Designing a helical minibinder against an Htaa domain-containing protein

The target is an Htaa domain-containing protein, and the sequence below may be only one domain of it.

Target sequence: MQPATASSDPLPPLGLSWAIKRSFLDYIGSLPDGSVSATGGASISAASGFSFSFESSDYDAGRGTGVIRFRGDVRLAGHHGMLLVRLLNPWITFTSGSGVLSISTGDGPDRAAVGFLSPSTPRPVNGSLVWEHVGVVISPEGSELFDGQYAAGQPMDPLTIRITGQDQ

The binder is an 87-residue minibinder built from helices.

Starting binder sequence: MEEEFREAREKLKEISSVLDELVEKWESGELSPEEFEEKLEELLEELEELKDKSEKFFEDDEFKDKFLLEYMHIKYMIKGYKRKAKQ

Backbone model:
């Protein structure tokens, strides 16, 4: 039996990788005026959907607590701007192994909690911590972001997090 | 199960057909802007009620994805016309 090695599989990008909801992205792509943009530290990948760059972390792996901060501005739009979903500078806040995904509202320090993460423990890989395919359910505020399209508690696409270890 | 899924999606198509008829009447002058807006609001309420009643089938991912795409398109078409009617 061969041992599993991390070096034989590509690591996910540093940061947050999340497709949000692939069927929603497909719908946007089907619209004559549909648009998708990723700026300010975000990028688009066919394999992972969106990638938000890693900014900072105070995550404590021993306790499973802390805040991981990402940068990027992802916008999904259609119907002449009447449909607009914006994800700005997401953070993931872990408490007791539970995670909350939040975004900036753009007007100062306020944040909206848009999703709740399934319990997950990161895996150390070559100086990184990786959370792979973490389930996400949409929060009430997240449901409002999608104009009620997805009821609170509905599953969205899973997300992946990779951060570097901090120097001690 | 397939019959219930088909019936739900057929109701979406019926709502879409009613929207097309309302738009035609509005564009021809048969409906005033106020009458058109009232009828669009009634249609939007019907659409939302259909979505609520269909959520019991959303454990089936294929049905959910197809239903929600069609629902979303009709919803934003209605909202777009409501905006135009107020101009």
């Amino acid at each position: 039996m061969q041992p599993a090695t991390a070096s034989s599989d590509p690591l996910p990008p540093l940061g947050l990788s999340w497709a949000i909801k692939r069927s929603f992205l497909d719908y946007i792509g089907s619209l004559p005026d549909g648009s998708v943009s990723a700026t300010g530290g975000a990028s688009i990948s066919a394999a992972s959907g969106f990638s938000f760059s890693f900014e900072s972390s105070d995550y404590d792996a021993g306790r499973g607590t802390g805040v991981i901060r990402f940068r990027g501005d992802v916008r999904l739009a259609g119907h002449h701007g009447m449909l607009l979903v914006r994800l700005l500078n997401p953070w993931i806040t872990f408490t007791s192994g539970s995670g909350v995904l939040s975004i900036s509202t753009g007007d100062g320090p306020d944040r909206a909690a848009v999703g709740f993460l399934s319990p997950s423990t990161p895996r150390p890989v070559n100086g990184s911590l990786v959370w792979e395919h973490v389930g996400v359910v949409i929060s009430p505020e997240g449901s409002e972001l999608f104009d009620g399209q997805y009821a609170a508690g509905q599953p969205m696409d899973p997300l992946t997090i990779r951060i570097t270890g901090q120097d001690q | 199960m397939e019959e219930e899924f088909r019936e739900a999606r057929e109701k979406l198509k019926e709502i879409s057909s009613v929207l097309d008829e309302l738009v035609e009447k509005w564009e021809s002058g048969e409906l005033s802007p106020e009458e058109f807006e009232e009828k669009l609001e009634e249609l939007l309420e019907e659409l939302e009620e259909l979505k609520d009643k269909s959520e019991k089938f959303f454990e089936d991912d294929e049905f959910k994805d197809k239903f929600l795409l069609e629902y979303m398109h009709i919803k934003y078409m209605i909202k777009g016309y409501k905006r135009k009617a107020k101009q």

The site considered here is formed by several separate stretches of the target. One helix supplies S23, F24, D26, Y27 and S30, with K21 and L31 in the loops beside it. H79 and M82 lie in another loop, next to L83 in a strand. A further loop contributes D147, G148, Q149, Y150, A151 and Q154. The surface is therefore mixed: aromatic and apolar side chains sit close to an acidic residue, D147, and to polar groups that can hydrogen bond. Two parts of the binder matter most in what follows: helix 2, around positions 48 to 59, and helix 3, from about position 64 onward.

Both the structures and the verdicts here come from computation, not from measured binding. Each variant is compared with the parent sequence, meaning the best design so far.

The first variant carries a single mutation in helix 2, E to I at position 55. With E55I, the binder is expected to bind far more tightly, and it becomes the parent sequence. The starting design has no reliably predicted placement on the target, so there are no old contacts to compare. Even in the new model, I55 makes no lasting contact with the target, so the contacts don't explain the size of the gain. One possible reason is that an apolar side chain suits this part of the binder better than a negative charge.

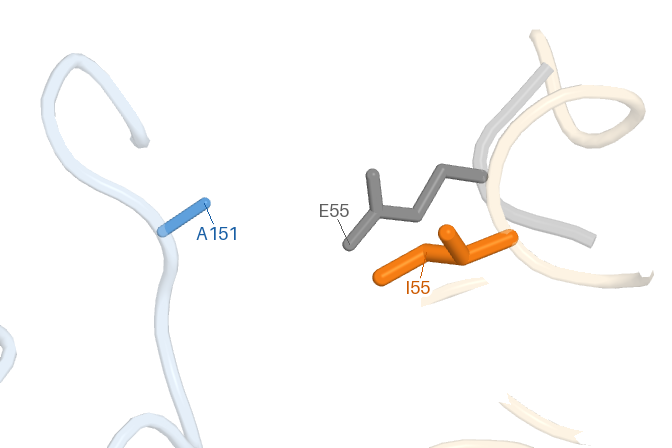
Close-up of E55I in helix 2, with the old side chain in gray, the new one in orange and target residue A151 in blue. In every panel, a dashed line is a polar contact in that particular model; a bond that most other predictions lack is treated as absent in the text.

The next variant combines K to H at position 51 in helix 2 with L to F at position 69 and H to D at position 73, both in helix 3. Introducing K51H, L69F and H73D is predicted to raise binding to the target, and this becomes the parent sequence. In the old model K51 only grazes the target's G148, while H51 hydrogen bonds to the backbone of Q149 and packs against that residue. F69 rests on the target's S23 and Y27, as L69 did. D73 keeps the hydrogen bond to Y27 but loses the packing there. Elsewhere, the binder's L68 now packs on Y150 and its Y76 hydrogen bonds to Q149, though L68 gives up a backbone hydrogen bond to Q149 and M72 gives up its packing on F24. The new H51 contacts may contribute to the gain, but the three mutations can't be separated.

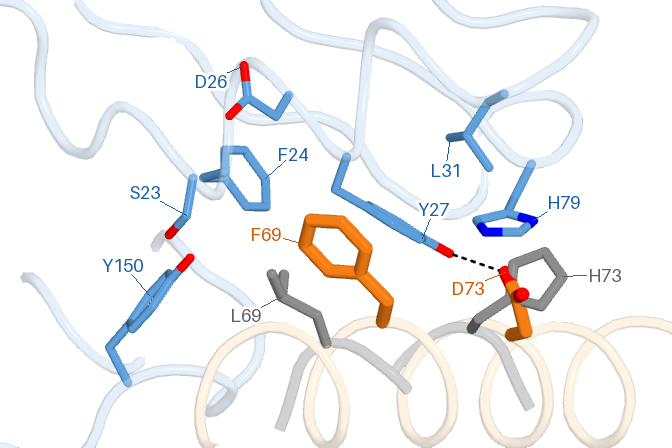
Close-up of L69F and H73D in helix 3, with target residues S23, F24, D26, Y27, L31, H79 and Y150.

Another variant changes E to L at position 48 in helix 2, and D to S at position 65 and R to I at position 83 in helix 3. Against the target, the E48L, D65S, R83I form is predicted to perform better than the parent sequence, and it takes over that role. Position 48 has no lasting target contact before or after. D65 hydrogen bonds to the target's S23, and S65 retains only a light touch there. I83 packs against M82 as R83 did; an apolar side chain is a natural partner for methionine. D73, unchanged itself, adds packing on Y27 and a hydrogen bond from its backbone to the same residue. The predicted gain comes despite the weakened contact at position 65, and no single mutation can claim it.

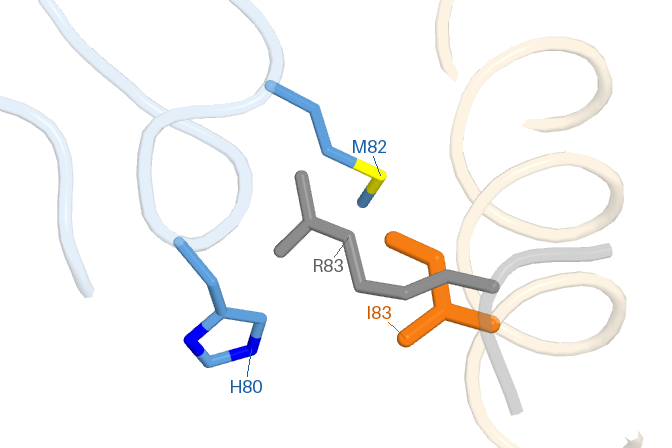
Close-up of R83I in helix 3, with target residues H80 and M82.

The following variant brings I to M at position 55, K to M at position 56 and D to Q at position 73. Following I55M, K56M and D73Q, this binder is predicted to bind the target about as strongly as before, so the parent sequence stays. I55 lightly touches Q149, Y150, A151 and Q154, whereas M55 reaches only Q154, also lightly. Position 56 has no lasting contact in either form. Q73 loses the side-chain hydrogen bond that D73 makes to Y27, but keeps the packing and the backbone hydrogen bond. Those surviving contacts may be why the swap from a charged to a neutral side chain is tolerated in this combination.

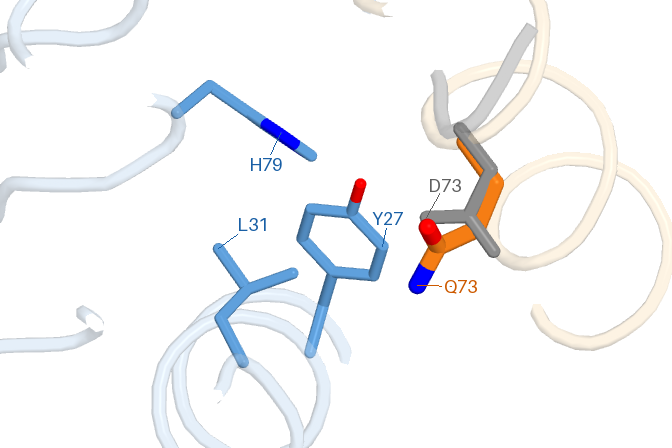
Close-up of D73Q in helix 3, with target residues Y27, L31 and H79.

Next come three mutations in helix 3: K to R at position 64, M to I at position 72 and Y to H at position 76. For binding to the target, the K64R, M72I, Y76H combination is predicted to be strongly detrimental, and the parent sequence stays. In the parent, K64 packs on the target's Q154, and M72 packs on Y27 and Q149. Y76 packs on H79, M82 and L83 while hydrogen bonding to D147 and Q149. The variant has no dependable predicted placement, so its new contacts can't be read. Histidine is smaller than tyrosine and may not fill the same space, but the other two mutations could share the blame.

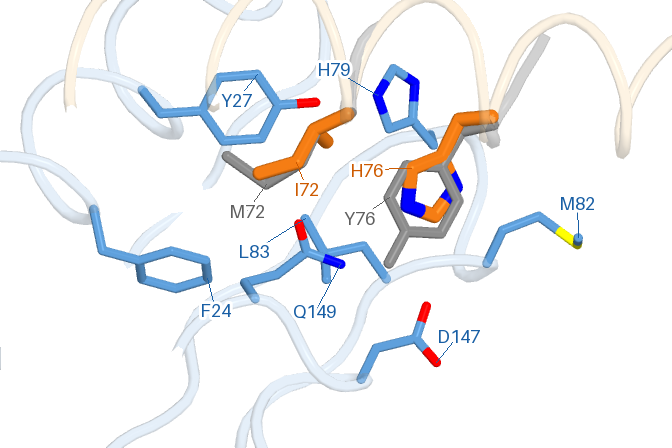
Close-up of Y76H and M72I in helix 3, with target residues F24, Y27, H79, M82, L83, D147 and Q149.

The next variant pairs S to G at position 16 in helix 1 with K to Q at position 64 in helix 3. With S16G and K64Q, the binder is expected to bind more tightly, and this becomes the parent sequence. Position 16 has no lasting target contact in either form. At position 64, the lysine's packing on Q154 gives way to a hydrogen bond between Q64 and the target's K21. Removing a positive charge near K21 may help, since like charges repel. Around the mutations, I55 now packs on A151, F58 on Q154 and M72 on F24, while H51 loses its packing on Q149 but keeps the hydrogen bond to that residue's backbone.

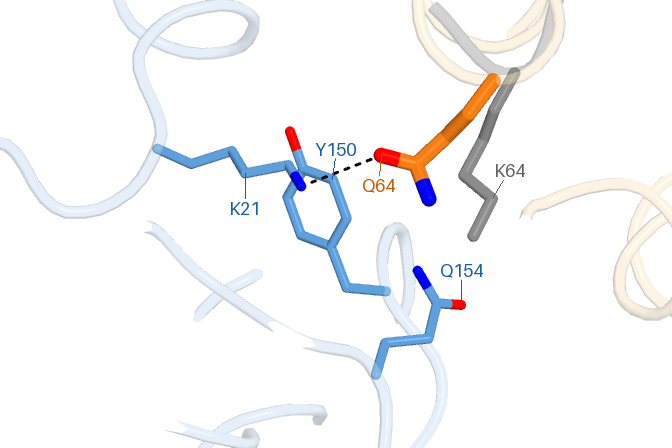
Close-up of K64Q in helix 3, with target residues K21, Y150 and Q154.

Three more helix 3 mutations follow: Q to H at position 64, M to V at position 72 and K to R at position 75. Introducing Q64H, M72V and K75R is predicted to lower binding to the target by a large margin, and the parent sequence stays. H64 exchanges the hydrogen bond to K21 for one to Q154 and packs on Y150. V72 still rests on Y27 and Q149 but no longer on F24, as might be expected of a shorter side chain. K75 has a salt bridge with D147 and hydrogen bonds to that residue's backbone and to Q149; R75 keeps only the salt bridge. The hydrogen bond from Y76 to Q149 goes too. Positive charge alone thus doesn't reproduce what K75 does, though its share of the loss is unclear.

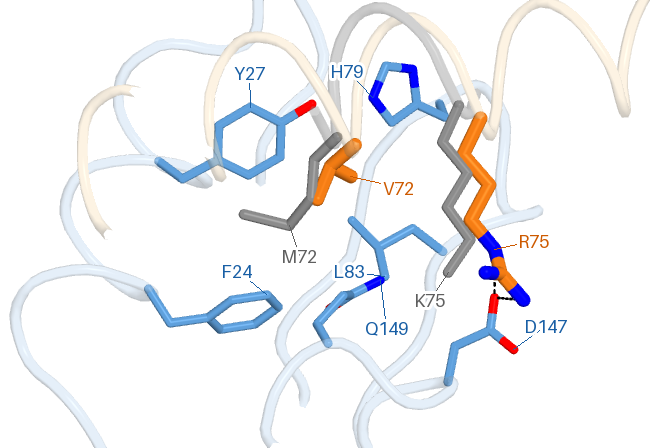
Close-up of M72V and K75R in helix 3, with target residues F24, Y27, H79, L83, D147 and Q149.

A further variant carries L to M at position 68, Y to F at position 71 and M to L at position 72, again in helix 3. Against the target, the L68M, Y71F, M72L form is predicted to perform far worse than the parent sequence, which stays in place. L68 packs on Y150, while M68 packs on Q149 instead. F71 touches Q149 as lightly as Y71 did, and L72 keeps the packing on F24, Y27 and Q149. Two hydrogen bonds from unchanged residues vanish, Q64 to K21 and Y76 to D147. These losses fit the direction of the result, but such mild substitutions don't obviously account for its size.

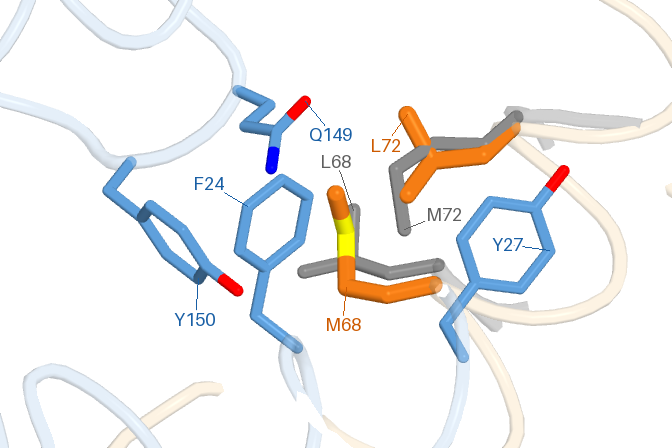
Close-up of M72L and L68M in helix 3, with target residues F24, Y27, Q149 and Y150.

The next variant joins H to S at position 51 in helix 2 with K to M at position 79 in helix 3. Following H51S and K79M, this binder is predicted to bind the target far more weakly, and the parent sequence stays. H51 hydrogen bonds to the backbone of Q149, but the smaller S51 has no lasting target contact. K79 forms a salt bridge with D147; M79 packs on M82 instead. Neutral methionine can't pair with the aspartate's charge, which may be part of the cost. The hydrogen bond from Q64 to K21 and the packing of F58 on Q154 and of M72 on F24 are also gone.

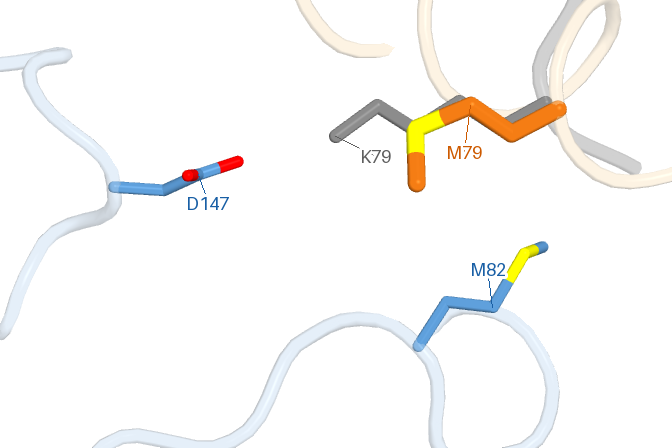
Close-up of K79M in helix 3, with target residues M82 and D147.

Now L changes to E at position 68, F to V at position 69 and K to E at position 75. For binding to the target, L68E, F69V and K75E together are predicted to be strongly detrimental, and the parent sequence stays. The parent has L68 against Y150, F69 against Y27 and S30, and K75 bonded to D147 and Q149. No trustworthy placement is predicted for the variant, so the replacements can't be followed one by one. A likely contributor is charge: E75 would put a negative side chain where K75 meets the negative D147.

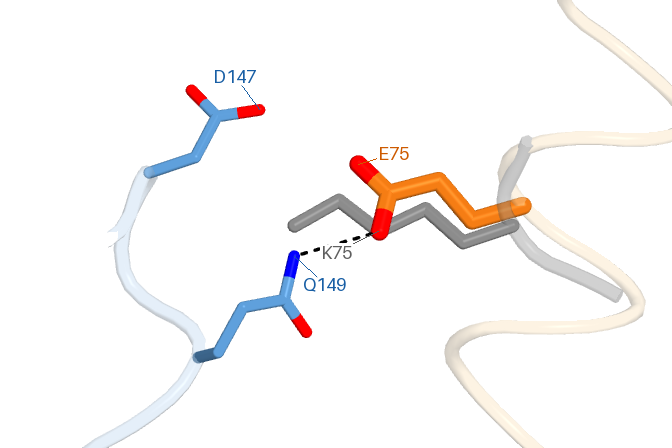
Close-up of K75E in helix 3, with target residues D147 and Q149.

The next variant isolates one position in helix 3, with Y to L at position 76. With Y76L, the binder is expected to bind far less tightly, and the parent sequence stays. Y76 packs on H79, M82 and L83 and hydrogen bonds to D147 and Q149. L76 still packs on H79 and L83, but loses M82 and both hydrogen bonds. Leucine is apolar and has no hydroxyl group, so it can't replace the polar half of tyrosine's role. Because nothing else changes, the predicted loss belongs to this mutation.

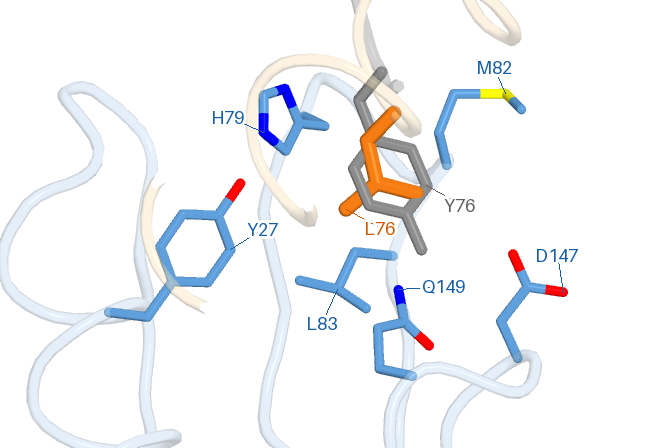
Close-up of Y76L in helix 3, with target residues Y27, H79, M82, L83, D147 and Q149.

Position 76 changes again in the next variant, Y to V, alongside F to M at position 69 and K to H at position 75. Introducing F69M, K75H and Y76V is predicted to lower binding to the target greatly, and the parent sequence stays. All three parent residues have clear contacts: F69 with Y27 and S30, K75 with D147 and Q149, and Y76 with both the apolar patch and the polar loop. The variant's placement can't be predicted with confidence. Valine, like leucine, lacks tyrosine's hydroxyl, which probably hurts here too, but the other mutations may add to the damage.

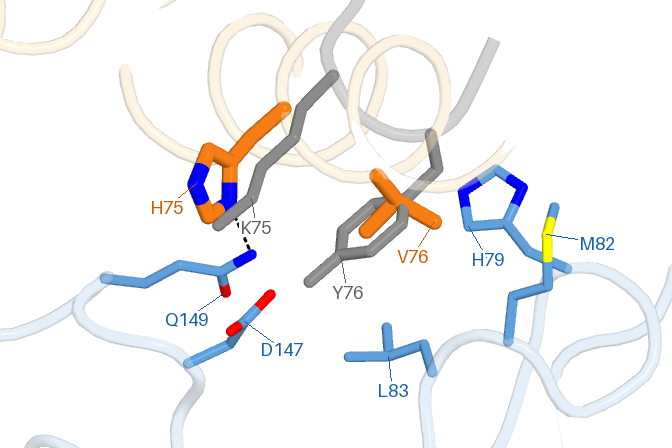
Close-up of Y76V and K75H in helix 3, with target residues H79, M82, L83, D147 and Q149.

Another helix 3 pair is Y to L at position 71 with K to M at position 75. Against the target, the Y71L, K75M form is predicted to perform far worse than the parent sequence, which stays. L71 touches Q149 lightly, just as Y71 did. M75 also manages only a light touch on Q149, losing the salt bridge with D147 and both hydrogen bonds. Since methionine carries no charge, the lost pairing with D147 is a plausible main cause. L68 and H51 gain packing on Q149 and F69 gains packing on S23, but these don't appear to compensate.

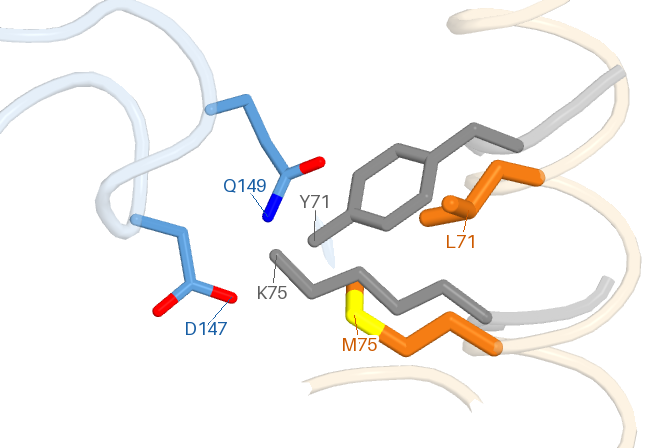
Close-up of K75M and Y71L in helix 3, with target residues D147 and Q149.

The next variant has K to D at position 75, G to Y at position 80 and I to A at position 83. Following K75D, G80Y and I83A, this binder is predicted to bind the target far more weakly, and the parent sequence stays. D75 keeps a hydrogen bond to Q149 but loses every contact with D147, as expected when two negative side chains face each other. Y80 packs on the target's H80, where G80 only brushed M82. A83 loses the light contact that I83 had with M82. The charge reversal is the likeliest problem, though the combination doesn't prove it.

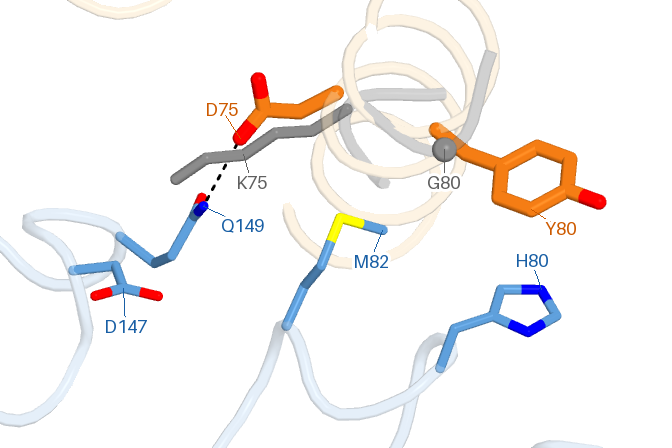
Close-up of K75D and G80Y in helix 3, with target residues H80, M82, D147 and Q149.

One more single mutation in helix 3 changes F to V at position 69. For binding to the target, F69V is predicted to be detrimental, by a plain rather than a large margin, and the parent sequence stays. F69 packs on Y27 and S30, while V69 keeps only Y27. The smaller, non-aromatic side chain probably covers less of the target's helix. The hydrogen bond from Q64 to K21 and the packing of M72 on F24 also disappear, while H51 gains packing on Q149 and F58 on P155.

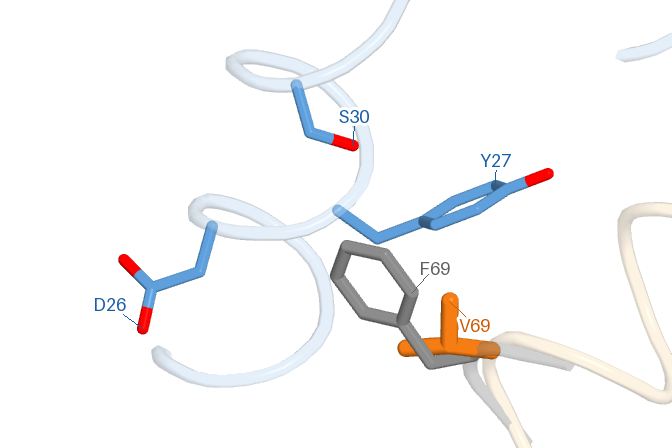
Close-up of F69V in helix 3, with target residues D26, Y27 and S30.

The best design overall is the parent sequence that emerged from S16G and K64Q. It is predicted to bind far better than the starting design, and its modelled placement is confident.

Final binder sequence: MEEEFREAREKLKEIGSVLDELVEKWESGELSPEEFEEKLEELLEELLELHDKSIKFFEDDEFQSKFLFEYMDIKYMIKGYKIKAKQ

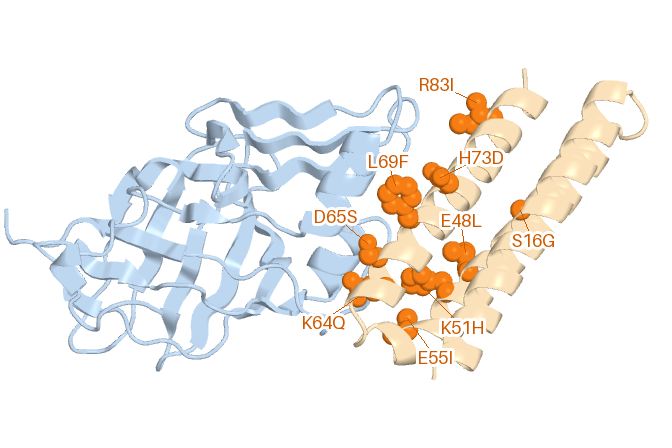
The whole final complex, with the target in pale blue, the binder in pale orange and the side chains that differ from the start shown as orange spheres.

What this target wants, as far as the predictions go, is a binder helix that offers both apolar surface and well-placed polar groups. Position 76 is the clearest case. They favor tyrosine, which covers H79, M82 and L83 while hydrogen bonding to D147 and Q149; leucine alone in its place is costly, and histidine and valine fare badly in combinations. Position 69 favors phenylalanine against Y27 and S30, with valine a clear step down.

Near D147, the predictions favor lysine at positions 75 and 79. Every replacement tried at 75, whether arginine, histidine, methionine or an acid, appears in a much weaker variant, always alongside other mutations. Acidic side chains there are best avoided. At 79 only methionine was tried, together with H51S, so that evidence is thinner.

Positions 68 and 72 favor leucine and methionine, which lie against Y150 and against F24, Y27 and Q149. Their substitutes all came in weak combinations, so caution is wiser than a firm rule. Position 73 seems more forgiving: aspartate and glutamine both keep contact with Y27. In helix 2, isoleucine at 55 is strongly favored over glutamate, and histidine at 51 offers a useful hydrogen bond to the backbone of Q149. Glutamine at 64 suits the neighborhood of K21, though its own contribution was never isolated.